# Designing an antibody Fv against a PRC-barrel domain-containing protein

Target sequence: MLMVKETKIRGKDLRGKTIISDETGRKFGVVGDVSFIAETGELMNLILVEPTKATSDIQLQADDMGRFLVPFSSVKSVGDFVIVSEKDIF

Starting Fv: VH: EVKLVESGGGLVKPGGSLKLSCTASGIDLDLWFVSWVRQIPEKRLEWVASIDPNSRITYPDSVKGRFTISRDNVRNILYLQMSSLRSEDTALYYCARHQEKFYWGQGTLVTVSS VL: DIVMTQAAFSNPVTLGTSASISCRSTKSLKDSYGEIFMYWYLQKPGQSPQLLIYQASRRASGVPDRFSSSGSGTDFTLRISRVEAEDVGVYYCAQTKNRKLTFGGGTKLEIK

The site on this PRC-barrel protein includes a loop from Leu60 to Phe68, the stretch from Pro51 into a short helix, and a strand surface around Asp33 and Ile47. Binder residues carry H: or L: for the heavy or light chain, and target residues have no prefix. Numbering is sequential along each chain, not by an antibody scheme.

Every structure and outcome here is computed, by comparing predicted interfaces, and none is measured. Each candidate is built from the working design, the best so far, and compared with it.

## H:D30E + H:P53E + H:N54Y

Problem: What do two glutamates and a tyrosine do in CDR-H1 and CDR-H2?

Solution: The candidate is predicted to bind much more weakly, with no reliable pose. In the starting design, H:Asp30 grazes Ser56, H:Pro53 rests on Ala62, Gly66 and Phe68, and H:Asn54 hydrogen-bonds to the Leu60 and Ala62 backbone. A charge may suit the proline's nonpolar niche poorly, though no substitution is isolated.

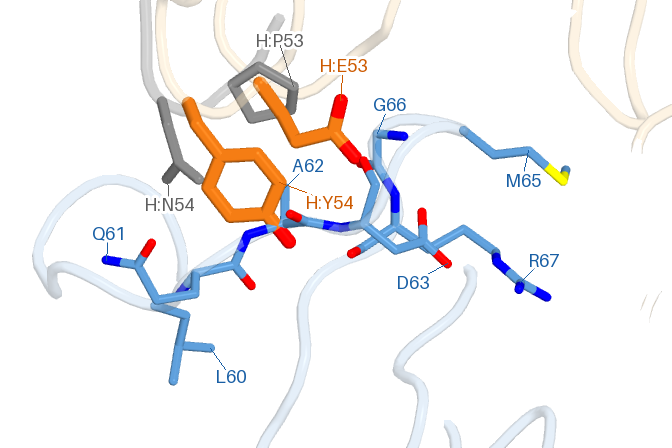
H:N54Y and H:P53E laid onto the earlier pose near Leu60, Ala62 and Gly66, with old side chains gray, new ones orange and target residues blue. Throughout, dashed lines are the polar contacts of just the one model drawn; the text counts only contacts that most of the models share.

## H:H98L + L:E35F

Problem: How do hydrophobic replacements fare in CDR-H3 and CDR-L1?

Solution: This pair is predicted to bind more tightly and becomes the working design. L:Glu35 forms a salt bridge with Arg67 but sits near the like-charged Asp33. L:Phe35 instead packs against Asp33, Ser35 and Ile47, plausibly replacing mixed electrostatics with good surface cover. H:Leu98 brushes Met65, where histidine has no stable contact, and H:Gln99 loses its packing on Arg67.

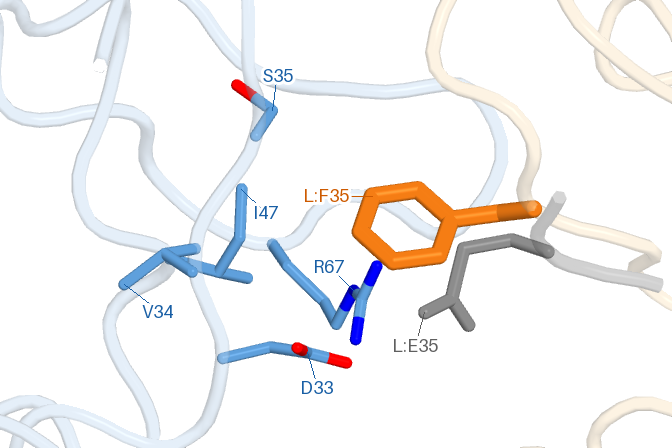
L:E35F beside Asp33, Ser35, Ile47 and Arg67.

## L:Y33I + L:F35N + L:R58K

Problem: What if two CDR-L1 rings go and a CDR-L2 arginine becomes lysine?

Solution: A weaker binder is expected. L:Asn35 touches Met65 and leaves the strand surface that phenylalanine covers, while L:Lys58 lacks arginine's salt bridge to Asp33. Either loss could matter. L:Ile33 stays on Ser35, exchanging Met44 for Phe36.

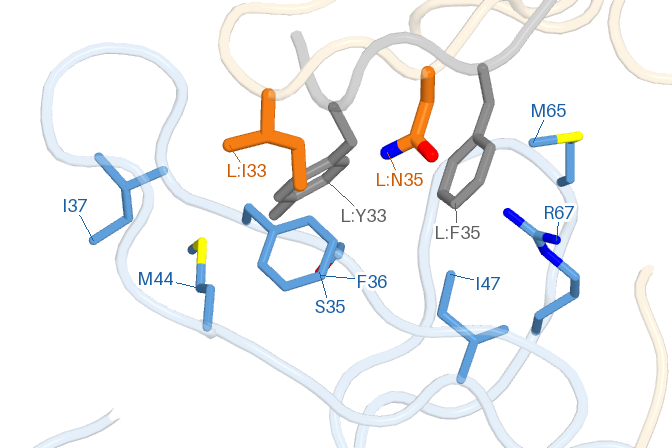
L:F35N and L:Y33I near Ser35, Phe36, Met44, Ile47 and Met65.

## H:L31F + H:F33E

Problem: Can CDR-H1 take a new ring at one position and an acid at another?

Solution: Predicted binding is far weaker, and the model finds no dependable pose. In the working design, H:Leu31 lies against Pro51, Thr52, Ser56 and Phe68, and H:Phe33 against Met65. The larger ring may crowd its site, and glutamate is an unlikely partner for methionine.

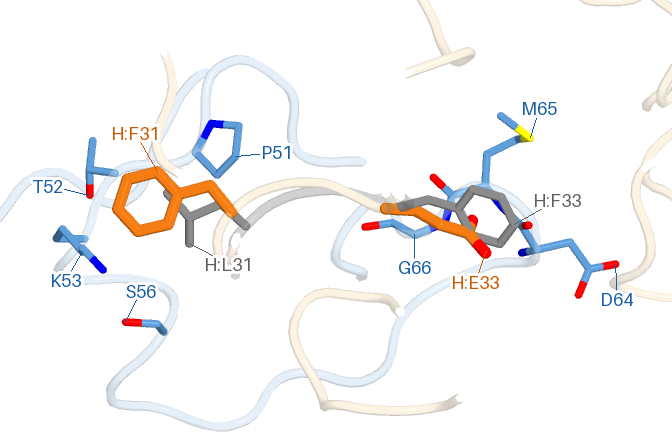
H:L31F and H:F33E on the earlier pose, near Pro51, Thr52 and Met65.

## H:N54G + L:Y33I

Problem: What follows from glycine in CDR-H2 with isoleucine in CDR-L1?

Solution: The candidate is expected to be a much weaker binder, without a trustworthy pose. Glycine removes the side chain that hydrogen-bonds to the Leu60 backbone, and isoleucine replaces the ring on Ser35 and Met44. Since L:Y33I docks in an earlier combination, suspicion leans toward the glycine or the pairing.

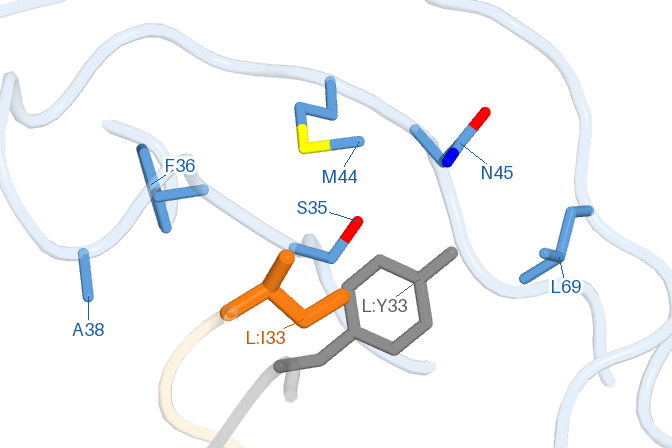
L:Y33I near Ser35, Phe36 and Met44.

## H:W32Y + L:T96V + L:N98K

Problem: How does a smaller CDR-H1 aromatic combine with valine and lysine in CDR-L3?

Solution: Together they are predicted to bind more tightly, and all are carried forward. H:Tyr32 keeps tryptophan's contact with Pro51. L:Val96 packs on Met65, which threonine only skims, so exchanging a hydroxyl for a methyl may help. L:Lys98 retains the backbone hydrogen bond to Asp64.

Elsewhere, L:Gln55 gains a hydrogen bond to Asp33 and H:Glu100 meets Val49, while H:Leu31 leaves Ser56 and L:Phe37 leaves Asp64. The credit is shared.

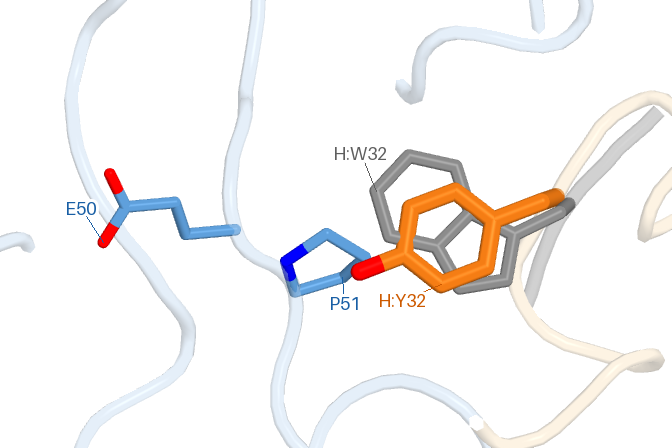
H:W32Y beside Glu50 and Pro51.

## H:D52N + L:R58K

Problem: Do conservative substitutions in CDR-H2 and CDR-L2 matter?

Solution: These are predicted to bind much more weakly. L:Lys58 loses the Asp33 salt bridge yet remains near the positive Arg15. H:Asn52 gives up aspartate's faint contacts with Ala62 and Gly66. Hydrogen bonds also vanish from H:Arg56 to the Ala62 and Asp63 backbone, and from L:Gln55 to Asp33. Perhaps H:Asp52 helps position H:Arg56.

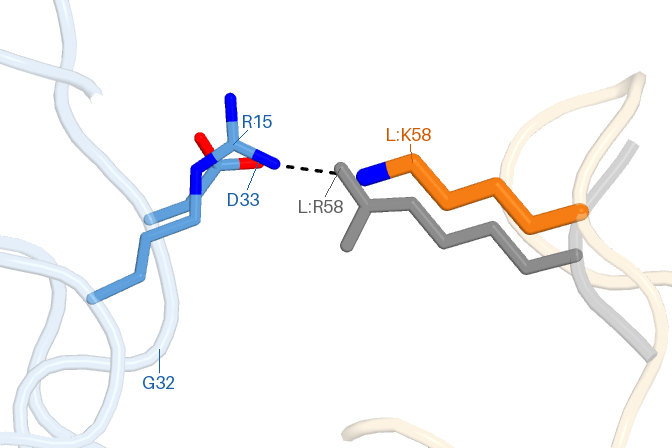
L:R58K near Arg15, Gly32 and Asp33.

## H:N54L + L:K30L

Problem: What does leucine do in both CDR-H2 and CDR-L1?

Solution: The result is expected to be a stronger binder and becomes the working design. H:Leu54 trades the hydrogen bond to the Leu60 backbone for packing on Gln61, Ala62 and Phe68, a patch that seems to suit a branched hydrocarbon. Neither residue at L:30 makes steady contact, though an indirect effect is possible.

H:Gln99 now packs on Met65, and L:Tyr33 and L:Phe37 reach Asp63. Contacts from H:Glu100 to Val49 and L:Tyr33 to Ser35 lapse.

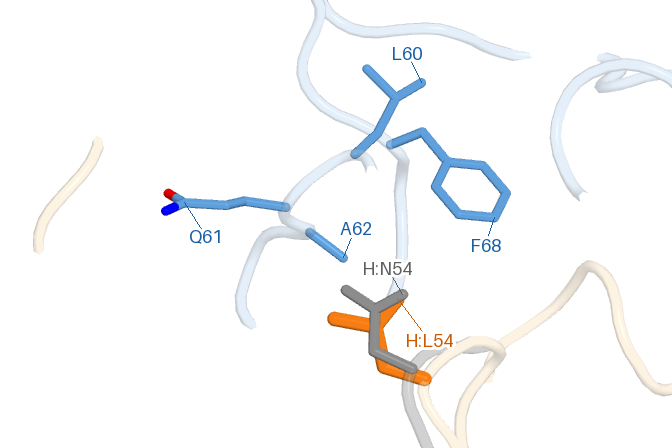
H:N54L beside Leu60, Gln61, Ala62 and Phe68.

## H:Y32S + H:F33D + L:Q55N

Problem: What if two CDR-H1 aromatics become small and polar, and a CDR-L2 amide shortens?

Solution: Modelled binding is much weaker, with no convincing pose. The substitutions remove the rings on Pro51 and Met65, and shorten the glutamine that hydrogen-bonds to Asp33 and Arg67. Lost nonpolar packing is a plausible cause.

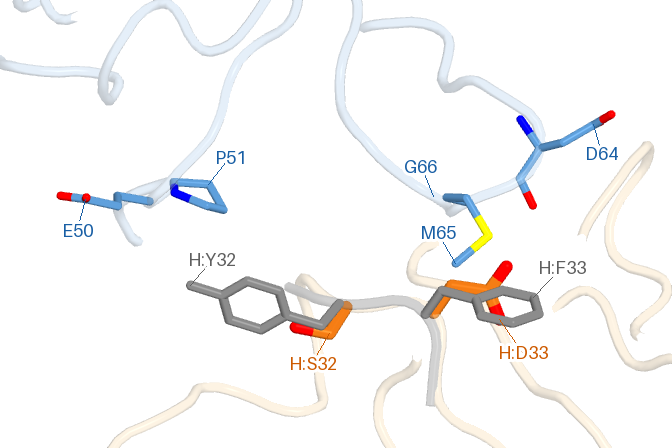
H:F33D and H:Y32S on the earlier pose, near Pro51 and Met65.

## L:D31N + L:F37L

Problem: How does CDR-L1 respond to losing a charge and a ring?

Solution: The candidate is predicted to bind far more weakly, and it docks differently. In the working design, L:Asp31 sits near the like-charged Asp64, and L:Phe37 covers Asp63, Asp64, Met65 and Arg67. Now L:Asn31 hydrogen-bonds to the Gly41 backbone and L:Leu37 touches Thr40. The contacts do not explain why the binder moves.

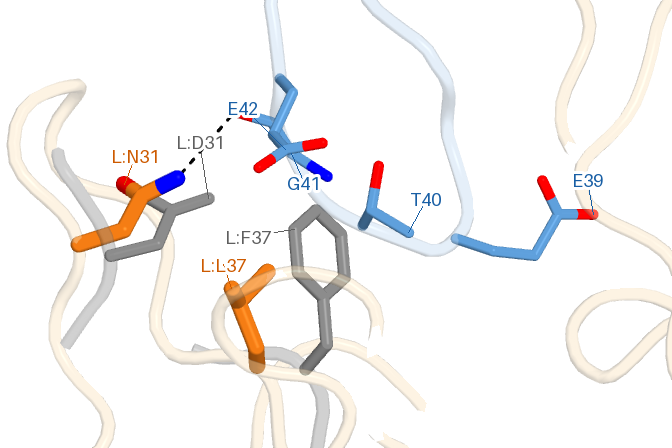
L:F37L and L:D31N near Thr40 and Gly41, with the old binder laid onto the new pose.

## H:F33L + L:F37L

Problem: Can leucine stand in for a phenylalanine on each chain?

Solution: Predicted binding is about the same, and the working design stays. Both leucines still pack on Met65, suggesting that nonpolar character matters more here than aromaticity. L:Leu37 keeps Asp64 but loses Asp63 and Arg67. New packing from H:Gln99 on Arg67, H:Glu100 on Val49 and L:Tyr33 on Met44 may compensate. L:F37L therefore does not always displace the binder.

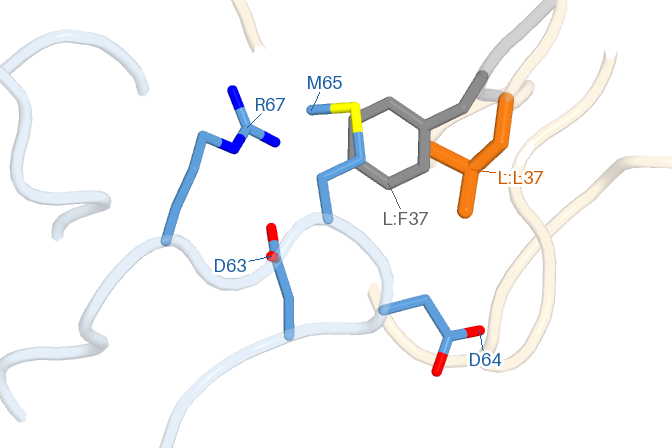
L:F37L beside Asp63, Asp64, Met65 and Arg67.

## H:R56K + L:R58K

Problem: Is lysine equivalent to arginine in CDR-H2 and CDR-L2?

Solution: The double swap is expected to be a weaker binder. H:Lys56 loses the hydrogen bonds to the Ala62 and Asp63 backbone, and H:Leu54 slips off Phe68, although L:Arg99 gains a bond to the Asp63 backbone. L:Lys58 keeps the Asp33 salt bridge this time. That points toward H:56, where arginine's broad guanidinium group may bridge backbone carbonyls better.

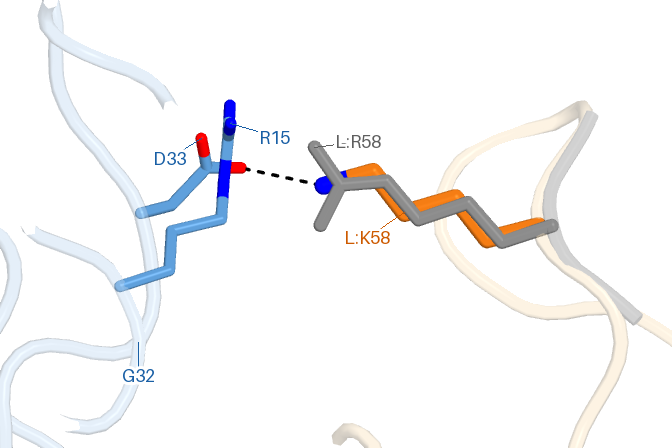
L:R58K with Arg15, Gly32 and Asp33.

## H:Y32D + H:L54R

Problem: What do an acid in CDR-H1 and a base in CDR-H2 bring?

Solution: They are predicted to bind much more weakly. H:Asp32 no longer holds Pro51. H:Arg54 hydrogen-bonds to the Leu60 backbone but abandons leucine's packing on Gln61, Ala62 and Phe68, apparently a poor trade. L:Gln55 also loses its bonds to Asp33 and Arg67, while L:Tyr33 picks up Met44.

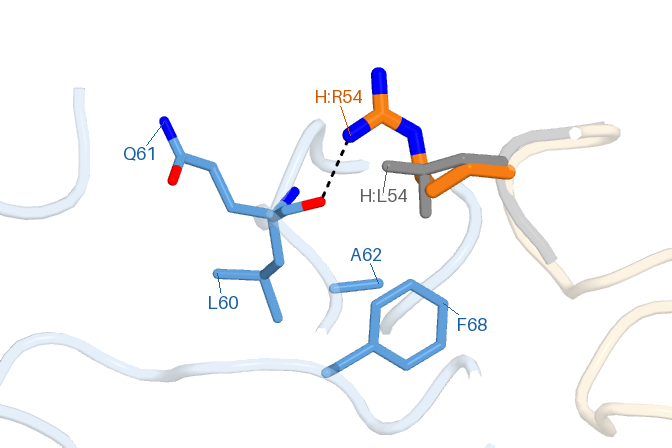
H:L54R beside Leu60, Gln61, Ala62 and Phe68.

## H:D30Q + L:R99N

Problem: What happens when neutral amides replace charges in CDR-H1 and CDR-L3?

Solution: This candidate is predicted to bind more weakly. H:Gln30 only grazes Lys53, with which aspartate forms a salt bridge. L:Asn99 skims Asp63 to Met65, whereas arginine packs on Asp64, and L:Asp31 now lies near the acidic Asp63. Both original charges probably complement their surroundings.

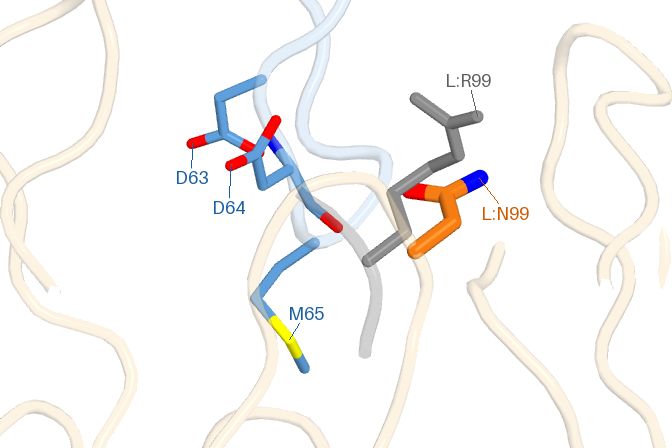
L:R99N near Asp63, Asp64 and Met65.

## H:F33R + L:D31N

Problem: How does arginine in CDR-H1 pair with asparagine in CDR-L1?

Solution: A far weaker binder is expected, and no pose is credible. Arginine replaces the ring on Met65, while asparagine removes the like charge near Asp64. Every charged residue tried at H:33 accompanies a lost pose, but L:D31N also appears in the displaced candidate, so the cause remains ambiguous.

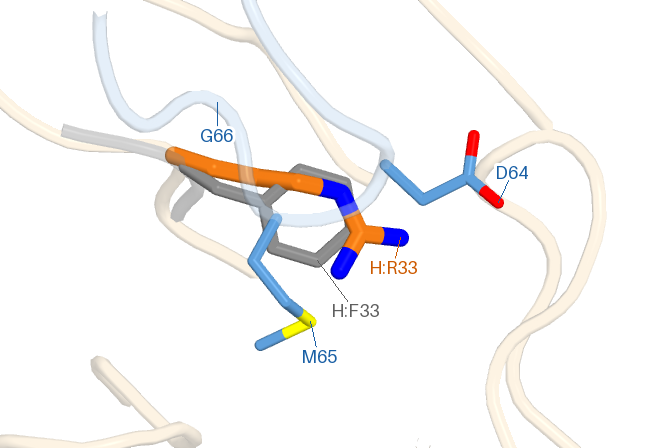
H:F33R on the earlier pose, near Asp64, Met65 and Gly66.

## L:Y33W + L:Y39E

Problem: What if the CDR-L1 tyrosines become tryptophan and glutamate?

Solution: The candidate is predicted to bind about as tightly and is not adopted. L:Trp33 packs on Asp63 and Leu69 as tyrosine does, and L:39 only brushes Met65 either way. H:Gln99 gains packing on Arg67, while L:Gln55 loses its hydrogen bonds to Asp33 and Arg67, suggesting that those bonds are not essential.

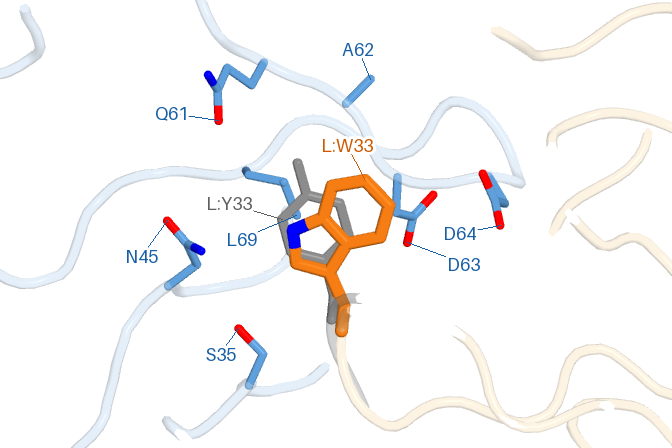
L:Y33W near Asp63, Asp64 and Leu69.

## H:R56E + L:F37L

Problem: What does a charge reversal in CDR-H2 do alongside leucine in CDR-L1?

Solution: Predicted binding weakens greatly, leaving no reliable pose. Glutamate cannot donate arginine's hydrogen bonds to the Ala62 and Asp63 backbone, and it brings negative charge toward an acidic loop. L:F37L shrinks the side chain over Asp63, Asp64, Met65 and Arg67, but is tolerated alongside H:F33L, making the reversal the likelier cause.

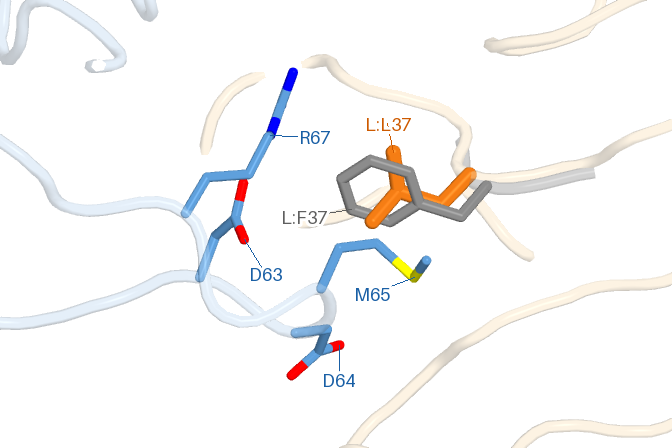
L:F37L on the earlier pose, beside Asp63, Asp64, Met65 and Arg67.

## H:D52H + L:D31Q

Problem: How do histidine and glutamine fare in place of aspartates in CDR-H2 and CDR-L1?

Solution: The pair is expected to be a weaker binder. Locally the contacts look attractive: H:His52 packs on Gly66, which aspartate barely reaches, and hydrogen-bonds to the Asp63 backbone. L:Gln31 replaces repulsion from Asp64 with a hydrogen bond. However, H:Asp30 loses its Lys53 salt bridge, H:Leu54 leaves Phe68, and H:Arg56 releases the Ala62 backbone. These losses seem to outweigh the gains.

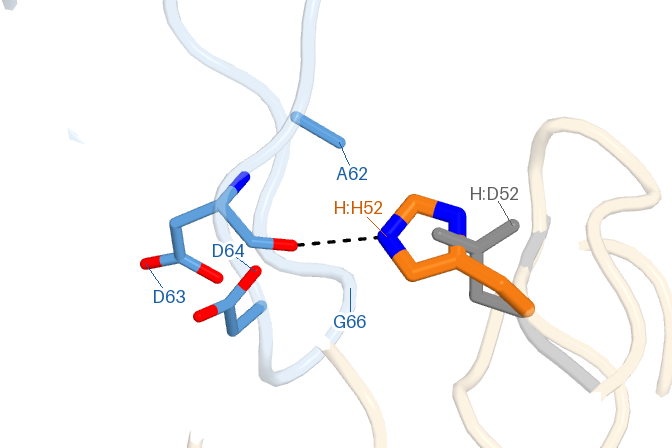
H:D52H near Ala62, Asp63, Asp64 and Gly66.

## The final design

The best design carries H:W32Y + H:N54L + H:H98L + L:K30L + L:E35F + L:T96V + L:N98K. It is predicted to bind much more tightly than the starting Fv, with a confidently modelled interface.

Final sequence: VH: EVKLVESGGGLVKPGGSLKLSCTASGIDLDLYFVSWVRQIPEKRLEWVASIDPLSRITYPDSVKGRFTISRDNVRNILYLQMSSLRSEDTALYYCARLQEKFYWGQGTLVTVSS VL: DIVMTQAAFSNPVTLGTSASISCRSTKSLLDSYGFIFMYWYLQKPGQSPQLLIYQASRRASGVPDRFSSSGSGTDFTLRISRVEAEDVGVYYCAQVKKRKLTFGGGTKLEIK

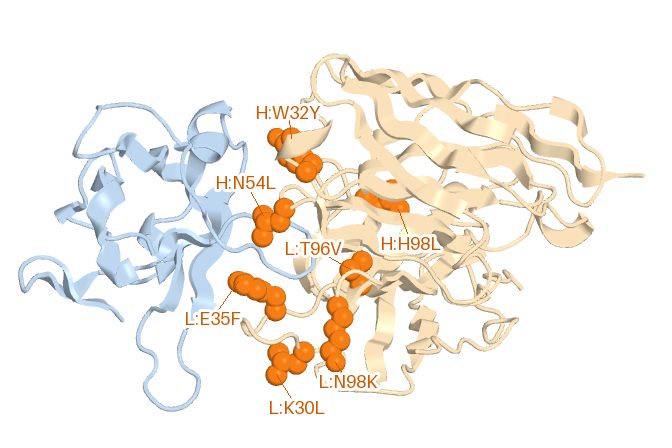
The final complex, with the target pale blue, the binder pale orange and side chains that differ from the start as orange spheres.

## What this target wants

Because substitutions come in groups, these preferences are inferences. The predictions favor nonpolar cover around Met65 from H:Phe33, L:Phe37 and L:Val96, with leucine tolerated at the first two together. They also favor H:Leu31 and an aromatic H:32 on Pro51, H:Pro53 and H:Leu54 by Phe68, L:Phe35 over Ser35 and Ile47, and a large aromatic at L:33.

Among polar residues, they favor H:Arg56 on the Ala62 and Asp63 backbone, H:Asp30 opposite Lys53, L:Arg58 opposite Asp33 and L:Arg99 against Asp64. H:Gln99 and L:Lys98 add hydrogen bonds to the same target loop.

The predictions disfavor charges at H:32, H:33, H:53 and H:54, and replacing H:Arg56, even with lysine. They also favor keeping H:Asp52 and L:Asp31: one hardly contacts the target and the other faces a like charge, yet every candidate that replaces either is predicted to bind more weakly.